A nanobody against the helical face of an MTH1187-family protein

Let's begin with the two partners. The target is an MTH1187 family thiamine-binding protein from the DPANN group of archaea, and the sequence here may be only one domain of it. The binder is a nanobody, a single antibody domain that makes contact mainly through three loops, CDR1, CDR2 and CDR3. Both chains are numbered sequentially from their first residue.

The target sequence: MLAQVSIFPTDKGASVSEYVVDAIRYIRSECRHRGMGCEVTSMATLIEGGMDDVYGVVIGAHRILRARSDRVYLVMTIDDRKDRQDSITRKKARIEELLLKG

The starting nanobody: QVQLQESGGGLVQAGGSLRLSCAASERISSFRFMGWFRQGPGKEREFAAAILIDEGLTYYADSVKGRFTISRDNDKNTVYLQMNSLKPDDTAVYYCAAVRYALYFDLLRPSGYKYWGQGTQVTVSS

Structure prediction before any mutation:
Amino acid sequence: MLAQVSIFPTDKGASVSEYVVDAIRYIRSECRHRGMGCEVTSMATLIEGGMDDVYGVVIGAHRILRARSDRVYLVMTIDDRKDRQDSITRKKARIEELLLKG
Amino acid sequence: QVQLQESGGGLVQAGGSLRLSCAASERISSFRFMGWFRQGPGKEREFAAAILIDEGLTYYADSVKGRFTISRDNDKNTVYLQMNSLKPDDTAVYYCAAVRYALYFDLLRPSGYKYWGQGTQVTVSS
Repeated sequence: MLAQVSIFPTDKGASVSEYVVDAIRYIRSECRHRGMGCEVTSMATLIEGGMDDVYGVVIGAHRILRARSDRVYLVMTIDDRKDRQDSITRKKARIEELLLKG
Repeated sequence: QVQLQESGGGLVQAGGSLRLSCAASERISSFRFMGWFRQGPGKEREFAAAILIDEGLTYYADSVKGRFTISRDNDKNTVYLQMNSLKPDDTAVYYCAAVRYALYFDLLRPSGYKYWGQGTQVTVSS
């Protein structure tokens, strides 16, 4: 299962970045420990793994922010395809291949 | 059978320092996270600091960030809390806590931890 995750507290104003960094550090660490795919982009964090692990990582990040904030905004987009893995790498490689062929 | 034993609490003047220790009855590498929580008079137990044992990543409550440092020593099966620039509001019973691998973590809340010490009193006088 591939997920794109953007998560941040809505009550921290200019200080929001330090809380987001704590959530991202947690996501990266849990992905590494669980053997999941993980890529941080300028707009979101991409994660890939089993369904329960993906939700487990996101729930943990959400709880970190919710313990320190009264309101958390989460956007999660999921591509859940039976019997597929390495979707982050595979989708990028396929797009690059098609762009080269014109 | 997991036992956590805190030590190093005591009476200290405001502005002073203390170092708390938490000795585990087994290798701390068997835990995913260990942390410190505190309970002031008439208050609920609240998060102070946590450490990811494997990678050494640390998390702090806003009220202690910059003053407290959590660390670990795997060889001694011990986690430490260095408390600097202590304030009267830091007066509390300090509890060590630990949790193993789980599918879902709740790192900054007491309910996210399974193993607890008995606590050590820290009193900061003005």

Every structure and every binding outcome in this talk is computed from modelled complexes of the two chains; none is measured.

In the starting model, the nanobody lies across target helices. From CDR1, binder R32 forms a salt bridge with target E30 and packs on H33, while F33 rests on Y26. From CDR2, E55 pairs with target R32 and hydrogen-bonds to S29, L57 covers R25, and Y59 sits on D22. Just beyond, framework residue D62 bonds to target Y19 and R68, though K65 places a like charge close to that same R68. CDR3 does much of the rest. Y101 packs on H33, L103 on D52, Y104 on G56 and I59, F105 on E30, D106 on R63, L107 on I64, and L108 on I64, A67 and R68. The backbones of L103 and F105 add hydrogen bonds to R34 and R63. So the target offers greasy patches with charged residues all around them.

The opening step is Y104V/F105Y, two neighbors in the middle of CDR3. Y104 covers G56 and I59 of the target; F105 lies on E30 and bonds to R63 through its backbone. Y104V/F105Y — predicted call: better. V104 keeps only the I59 contact, while Y105 keeps everything F105 had. A compact greasy side chain probably suits I59 well enough, but the two mutations came together and neither can claim the gain. Both go into the working design.

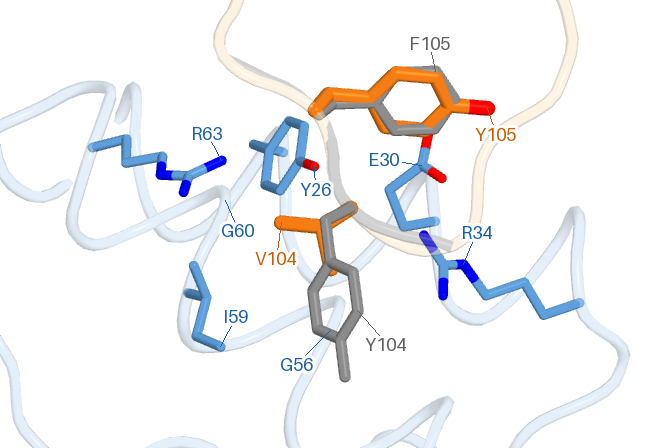
Close-up of Y104V/F105Y with target residues Y26, E30, R34, G56, I59, G60 and R63; the old side chains are gray, the new ones orange and the target's residues blue. Only one of the repeated predictions is pictured each time, with dashes for its possible hydrogen bonds; the description keeps to bonds found in a majority of the models.

Next comes L103R/L108R, toward either end of the CDR3 contact. L103 packs on target D52 and D53 and bonds to R34 through its backbone; L108 packs on I64, A67 and R68. The binder carrying both arginines is predicted to underperform the working design by a wide margin. The model finds no placement it can trust, so there are no new contacts to read. One likely problem is charge: R108 would bring a positive group to a greasy patch beside the positive R68. The working design stays put.

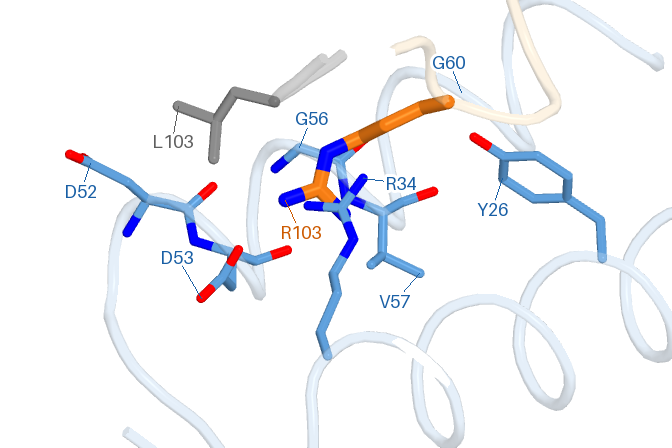
Close-up of L103R, laid onto the earlier design's pose, with target residues R34, D52 and D53 among those drawn.

Now A102Y/V104F, again in CDR3. A102 makes only a glancing contact with target R34, and V104 sits on I59. The predicted verdict on A102Y/V104F is much reduced binding. Y102 still only grazes R34, while F104 reaches both G56 and I59. Elsewhere, Y59 moves its packing from D22 to Y26 and loses its hydrogen bond to the Y26 backbone, and L107 lets go of I64. The added bulk may disturb these neighbors, though the pair can't be separated. Neither mutation is kept.

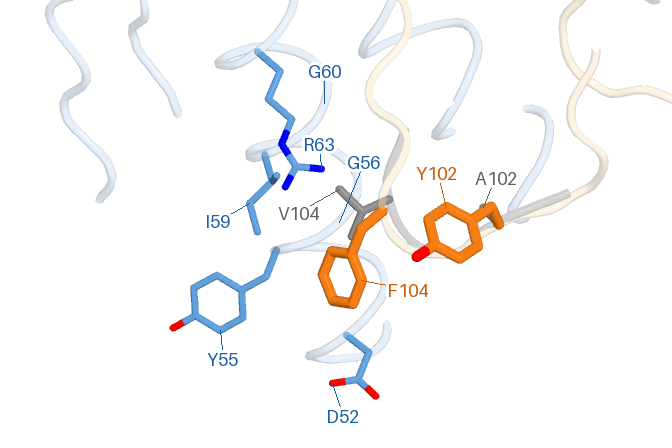
Close-up of A102Y/V104F, with target residues G56, I59 and R63 among those drawn.

The next step is Y101H/Y105N. In the working design, Y101 packs on target H33, while Y105 lies on E30 and bonds to R63 through its backbone. The affinity of the Y101H/Y105N variant probably sinks below that of the working design. H101 still packs on H33. N105 makes hydrogen bonds to Y26 and E30 but loses the packing and the bond to R63. Asparagine is smaller and has no aromatic ring, which may be part of the cost. The working design is unchanged.

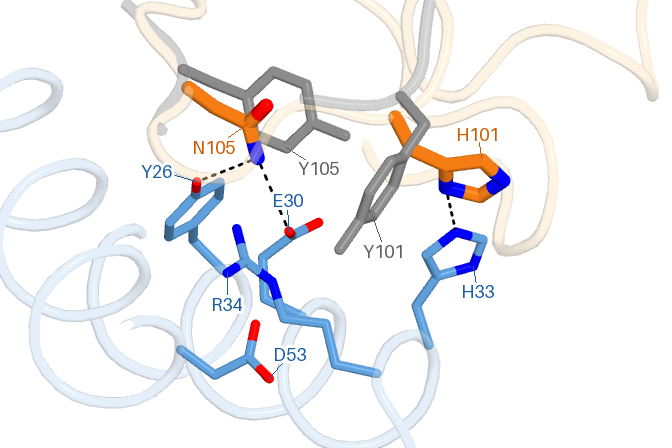
Close-up of Y101H/Y105N, with target residues Y26, E30, H33, R34 and D53.

Y59N/L103R pairs CDR2 with CDR3. Y59 now packs on target D22 and I64 and bonds to the Y26 backbone; L103 holds D52, D53 and R34 as before. The mutations are predicted to leave the binder's hold on the target far looser than in the working design. Again the modelled placement can't be relied on. Asparagine gives up the broad ring that covers D22 and I64, a plausible loss, but L103R is in the same variant and may be to blame. Both are dropped.

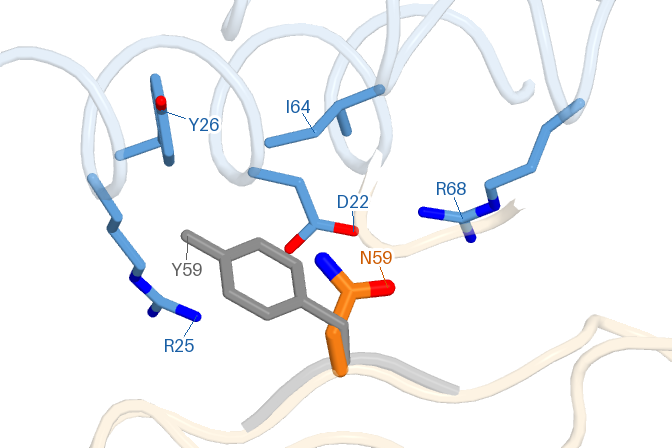
Close-up of Y59N, laid onto the earlier design's pose, with target residues D22, R25, Y26, I64 and R68.

L57F/L103D touches the same two loops. L57, in CDR2, packs on target R25, and L103 sits against D52 and D53. What this variant is predicted to do to binding, relative to the working design, is reduce it severely. No dependable pose comes out. An aspartate at 103 would put negative charge beside two target aspartates, so repulsion is a fair guess; L57F on its own remains unjudged. The working design carries on as it was.

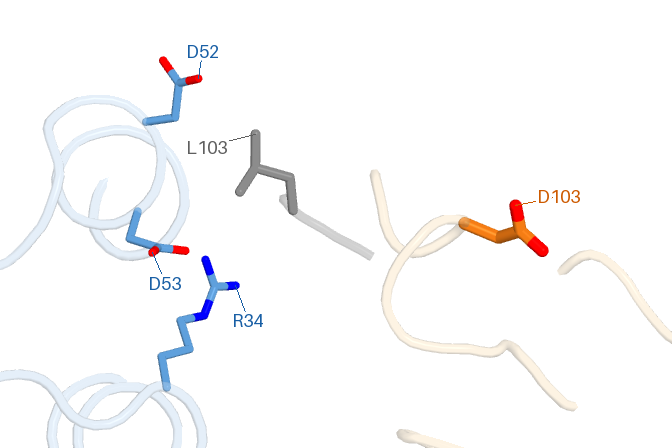
Close-up of L103D, laid onto the earlier design's pose, with target residues R34, D52 and D53.

Then R32L/Y105W. Binder R32, in CDR1, holds target E30 by a salt bridge and packs on H33; Y105 lies on E30, with its backbone bonded to R63. R32L/Y105W — predicted call: far worse. The whole pose shifts. L32 packs on S29, E30 and H33, and W105 moves over to G56 and I59 while keeping the R63 bond. Some new contacts form around S29 and H33, but binder E55 loses its hold on both S29 and target R32. The bulkier tryptophan may help force that shift, though the pair doesn't prove it. Neither mutation stays.

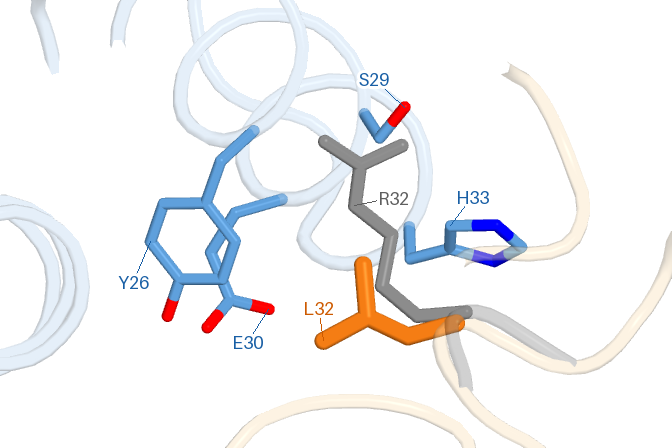
Close-up of R32L, with the old binder laid onto the new pose and target residues Y26, S29, E30 and H33.

D106W is a single mutation in CDR3, where D106 packs on target R63. The binder carrying D106W is predicted to underperform the working design, and by a lot. The model gives no trustworthy pose. A small acid next to a positive residue has been swapped for a large, uncharged ring, and both size and lost charge could hurt. D106 stays.

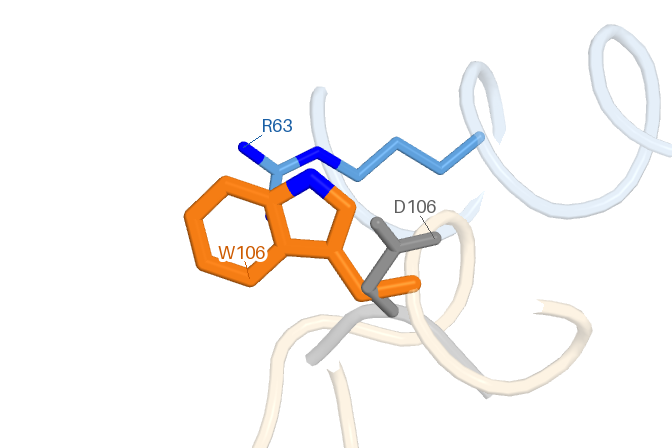
Close-up of D106W, laid onto the earlier design's pose, with target residue R63.

F33E/L108V changes CDR1 and the far part of CDR3. F33 packs on target Y26; L108 packs on I64, A67 and R68. The predicted verdict on F33E/L108V is strongly reduced binding. E33 now sits near E30, negative beside negative, and V108 reaches only A67. Y59 picks up packing on Y26 and D106 a salt bridge with R63, but these don't rescue the variant. Like charge and a smaller greasy side chain are both reasonable suspects. The working design holds.

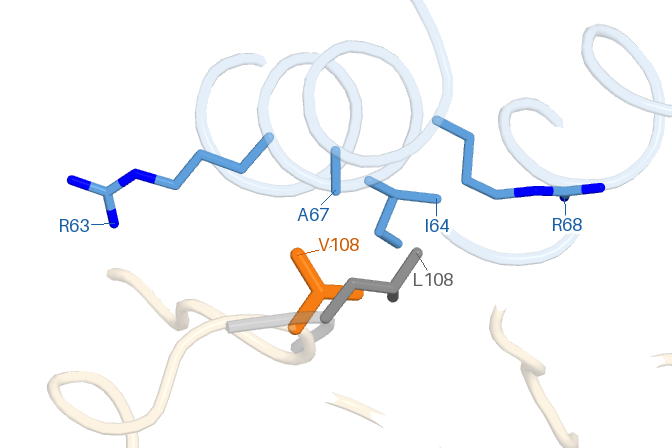
Close-up of L108V, with target residues R63, I64, A67 and R68.

One position along is R109F, on its own. R109 only grazes target A67. The affinity of the R109F variant probably sinks below that of the working design. F109 does pack on A67, yet Y59 loses its hydrogen bond to the Y26 backbone. That loss may outweigh the added greasy contact, though the contacts alone don't settle it. R109 is retained.

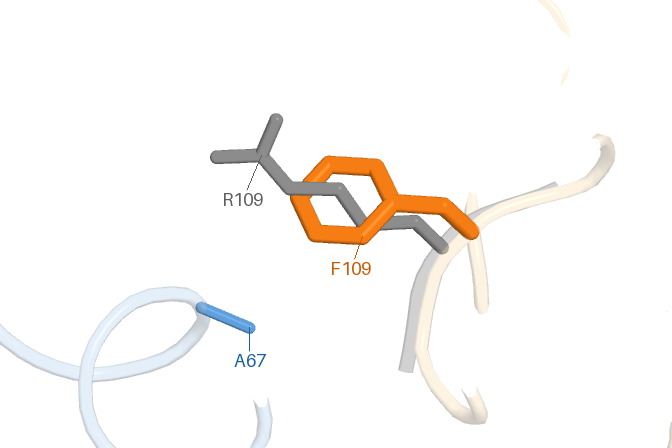
Close-up of R109F, with target residue A67.

Y59D takes Y59 by itself. This tyrosine packs on target D22 and I64 and bonds to the Y26 backbone. Y59D is predicted to leave the binder's hold on the target much looser than in the working design. No reliable pose emerges. Aspartate removes the ring and brings a negative charge toward D22, which likely works against it. Y59 remains.

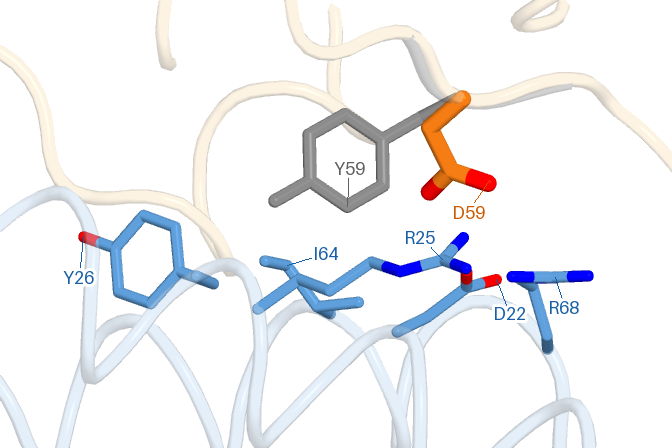
Close-up of Y59D, laid onto the earlier design's pose, with target residues D22, R25, Y26, I64 and R68.

L103I/L108S returns to two CDR3 leucines. L103 packs on target D52 and D53 with its backbone bonded to R34, and L108 covers I64, A67 and R68. What this variant is predicted to do to binding, relative to the working design, is reduce it sharply. I103 keeps the R34 bond and the D52 packing but loses D53. S108 hardly contacts R63 and A67. D106 gains a salt bridge with R63, while Y59 comes off D22. Small, polar serine is a poor match for a greasy patch, a likely factor in this pair. Both leucines stay.

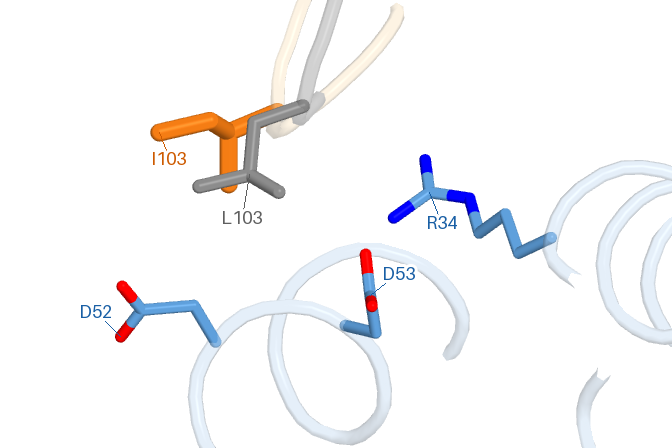
Close-up of L103I, with target residues R34, D52 and D53.

The next step is R32N/L108M. Binder R32 pairs with target E30 and packs on H33; L108 still covers I64, A67 and R68. R32N/L108M — predicted call: far worse. N32 keeps a hydrogen bond to E30, but M108 packs on A67 alone. A102 gains a backbone bond to R34, while Y59 loses D22 and D62 loses Y19. The thinner greasy contact at 108 may matter, but R32N is not cleared. The working design doesn't move.

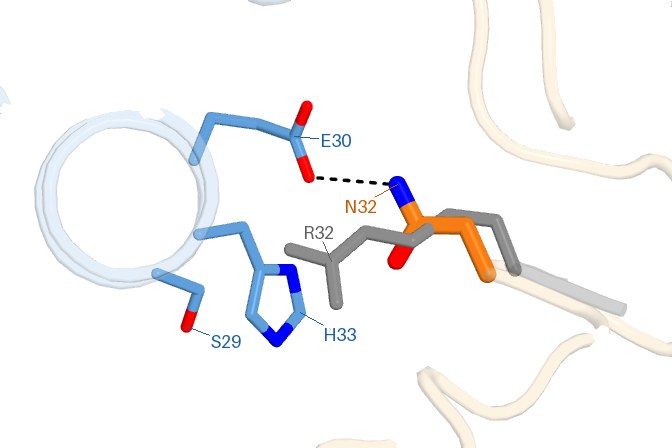
Close-up of R32N, with target residues S29, E30 and H33.

Y101P is a single mutation in CDR3, where Y101 packs on target H33. The binder carrying Y101P is predicted to outperform the working design. P101 scarcely meets H33, and binder R32 gains a hydrogen bond to that same residue. The aromatic ring evidently isn't needed here in the model, but the contacts don't fully explain the gain. Y101P joins the working design.

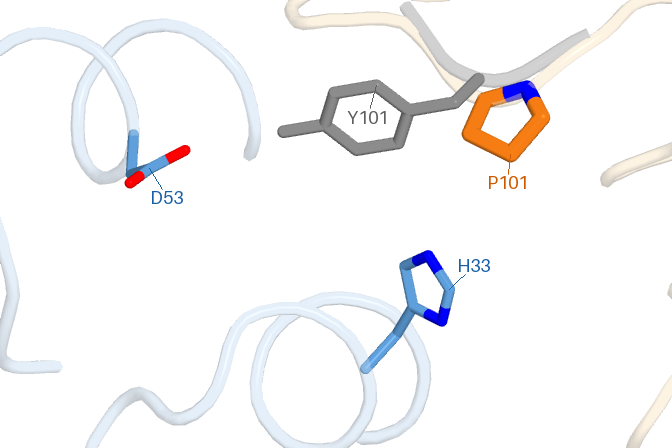
Close-up of Y101P, with target residues H33 and D53.

With P101 in place, R32S/L52A changes CDR1 and CDR2. Binder R32 now has a salt bridge with E30, hydrogen bonds to S29 and H33, and packing on H33; L52 just brushes S29. The predicted verdict on R32S/L52A is essentially unchanged binding. Neither S32 nor A52 keeps a steady contact, and L107 comes off I64. Meanwhile D54 packs on H33 and hydrogen-bonds to it, which may compensate. With no predicted advantage, the pair is not carried forward.

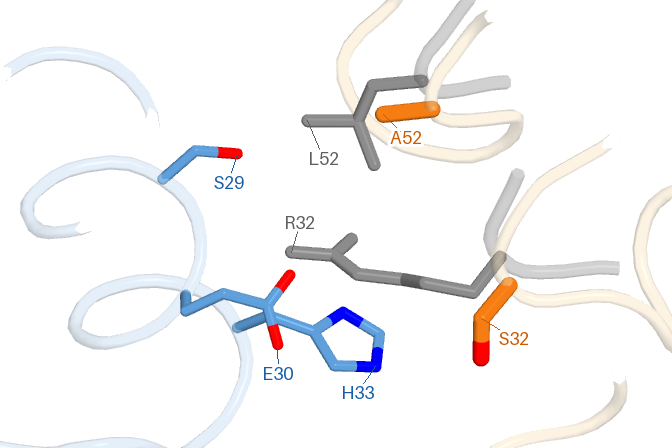
Close-up of R32S/L52A, with target residues S29, E30 and H33.

R32K/L108W follows. Binder R32 has the contacts just described, and L108 covers target I64, A67 and R68. The affinity of the R32K/L108W variant probably sinks below that of the working design. Yet K32 keeps the E30 salt bridge and an H33 hydrogen bond, W108 packs on the same three residues, and L52, D54 and E55 all gain contacts with H33. The contact list doesn't explain the loss; tryptophan's extra bulk is one possibility. The working design keeps R32 and L108.

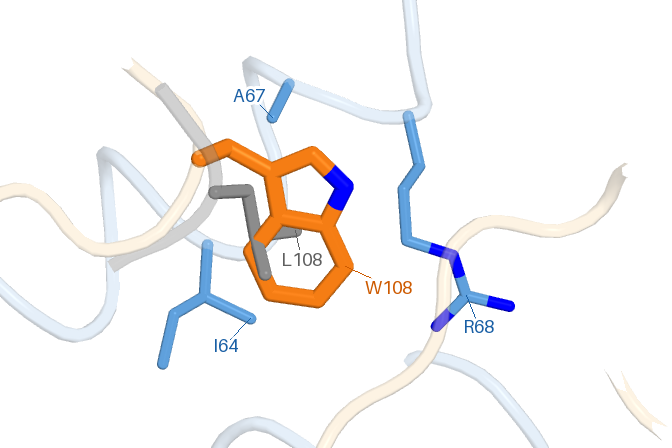
Close-up of L108W, with target residues I64, A67 and R68.

Now L52V/A102K, in CDR2 and CDR3. L52 brushes target S29 and A102 brushes R34, both lightly. L52V/A102K is predicted to leave the binder's hold on the target tighter than in the working design. V52 and K102 still make only those light contacts, so the contacts don't explain the gain, and the pair doesn't show which mutation matters. Both are carried forward.

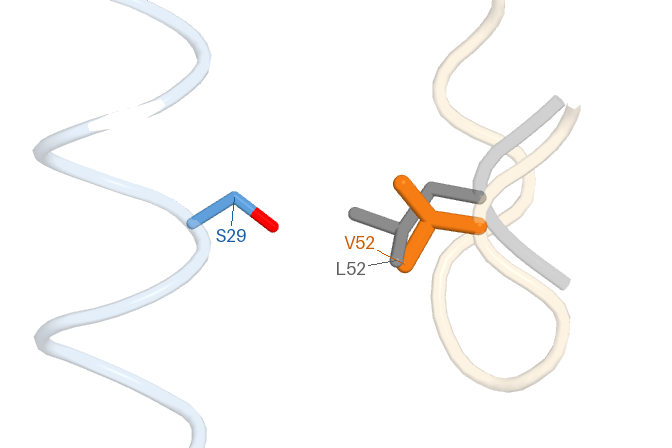
Close-up of L52V, with target residue S29.

That makes this the best design overall, carrying L52V, Y101P, A102K, Y104V and F105Y, and it is predicted to bind far better than the starting nanobody.

The final sequence: QVQLQESGGGLVQAGGSLRLSCAASERISSFRFMGWFRQGPGKEREFAAAIVIDEGLTYYADSVKGRFTISRDNDKNTVYLQMNSLKPDDTAVYYCAAVRPKLVYDLLRPSGYKYWGQGTQVTVSS

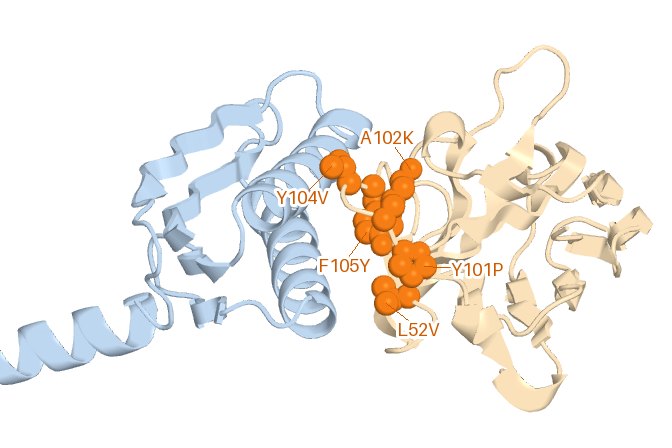
The whole final complex, with the target pale blue, the binder pale orange and the side chains that differ from the start shown as orange spheres.

So what does this target want from a binder? The predictions favor a greasy side chain of leucine's size at 108, over I64, A67 and R68. Arginine, valine, serine, methionine and tryptophan all appear in weaker variants, though always with a partner mutation. Leucine at 103, by D52 and D53, looks similar: arginine, aspartate and even isoleucine sit in losing pairs. At 59, the case for tyrosine is firmer, since Y59D fails alone. D106 beside R63 is also best left alone, given the large predicted loss with D106W.

In the middle of CDR3, the predictions favor small, greasy valine at 104 against I59, and tyrosine at 105 against E30, with asparagine and tryptophan there both in losing pairs. Proline at 101 helps on its own. V52 and K102 help as a pair, for reasons still unclear.

Binder R32 is the open question. Its salt bridge with E30 looks valuable, yet R32S/L52A costs nothing in the predictions, so don't treat it as essential. E55 and D62 put acids near target R32 and R68, which is sensible charge matching, but neither was varied.

What to avoid, then, is charge on the greasy patches, acids facing the target's own acids, and bulk added merely to gain contact. R109F adds packing and is still predicted to bind less well, a reminder that one more contact is not always a better interface.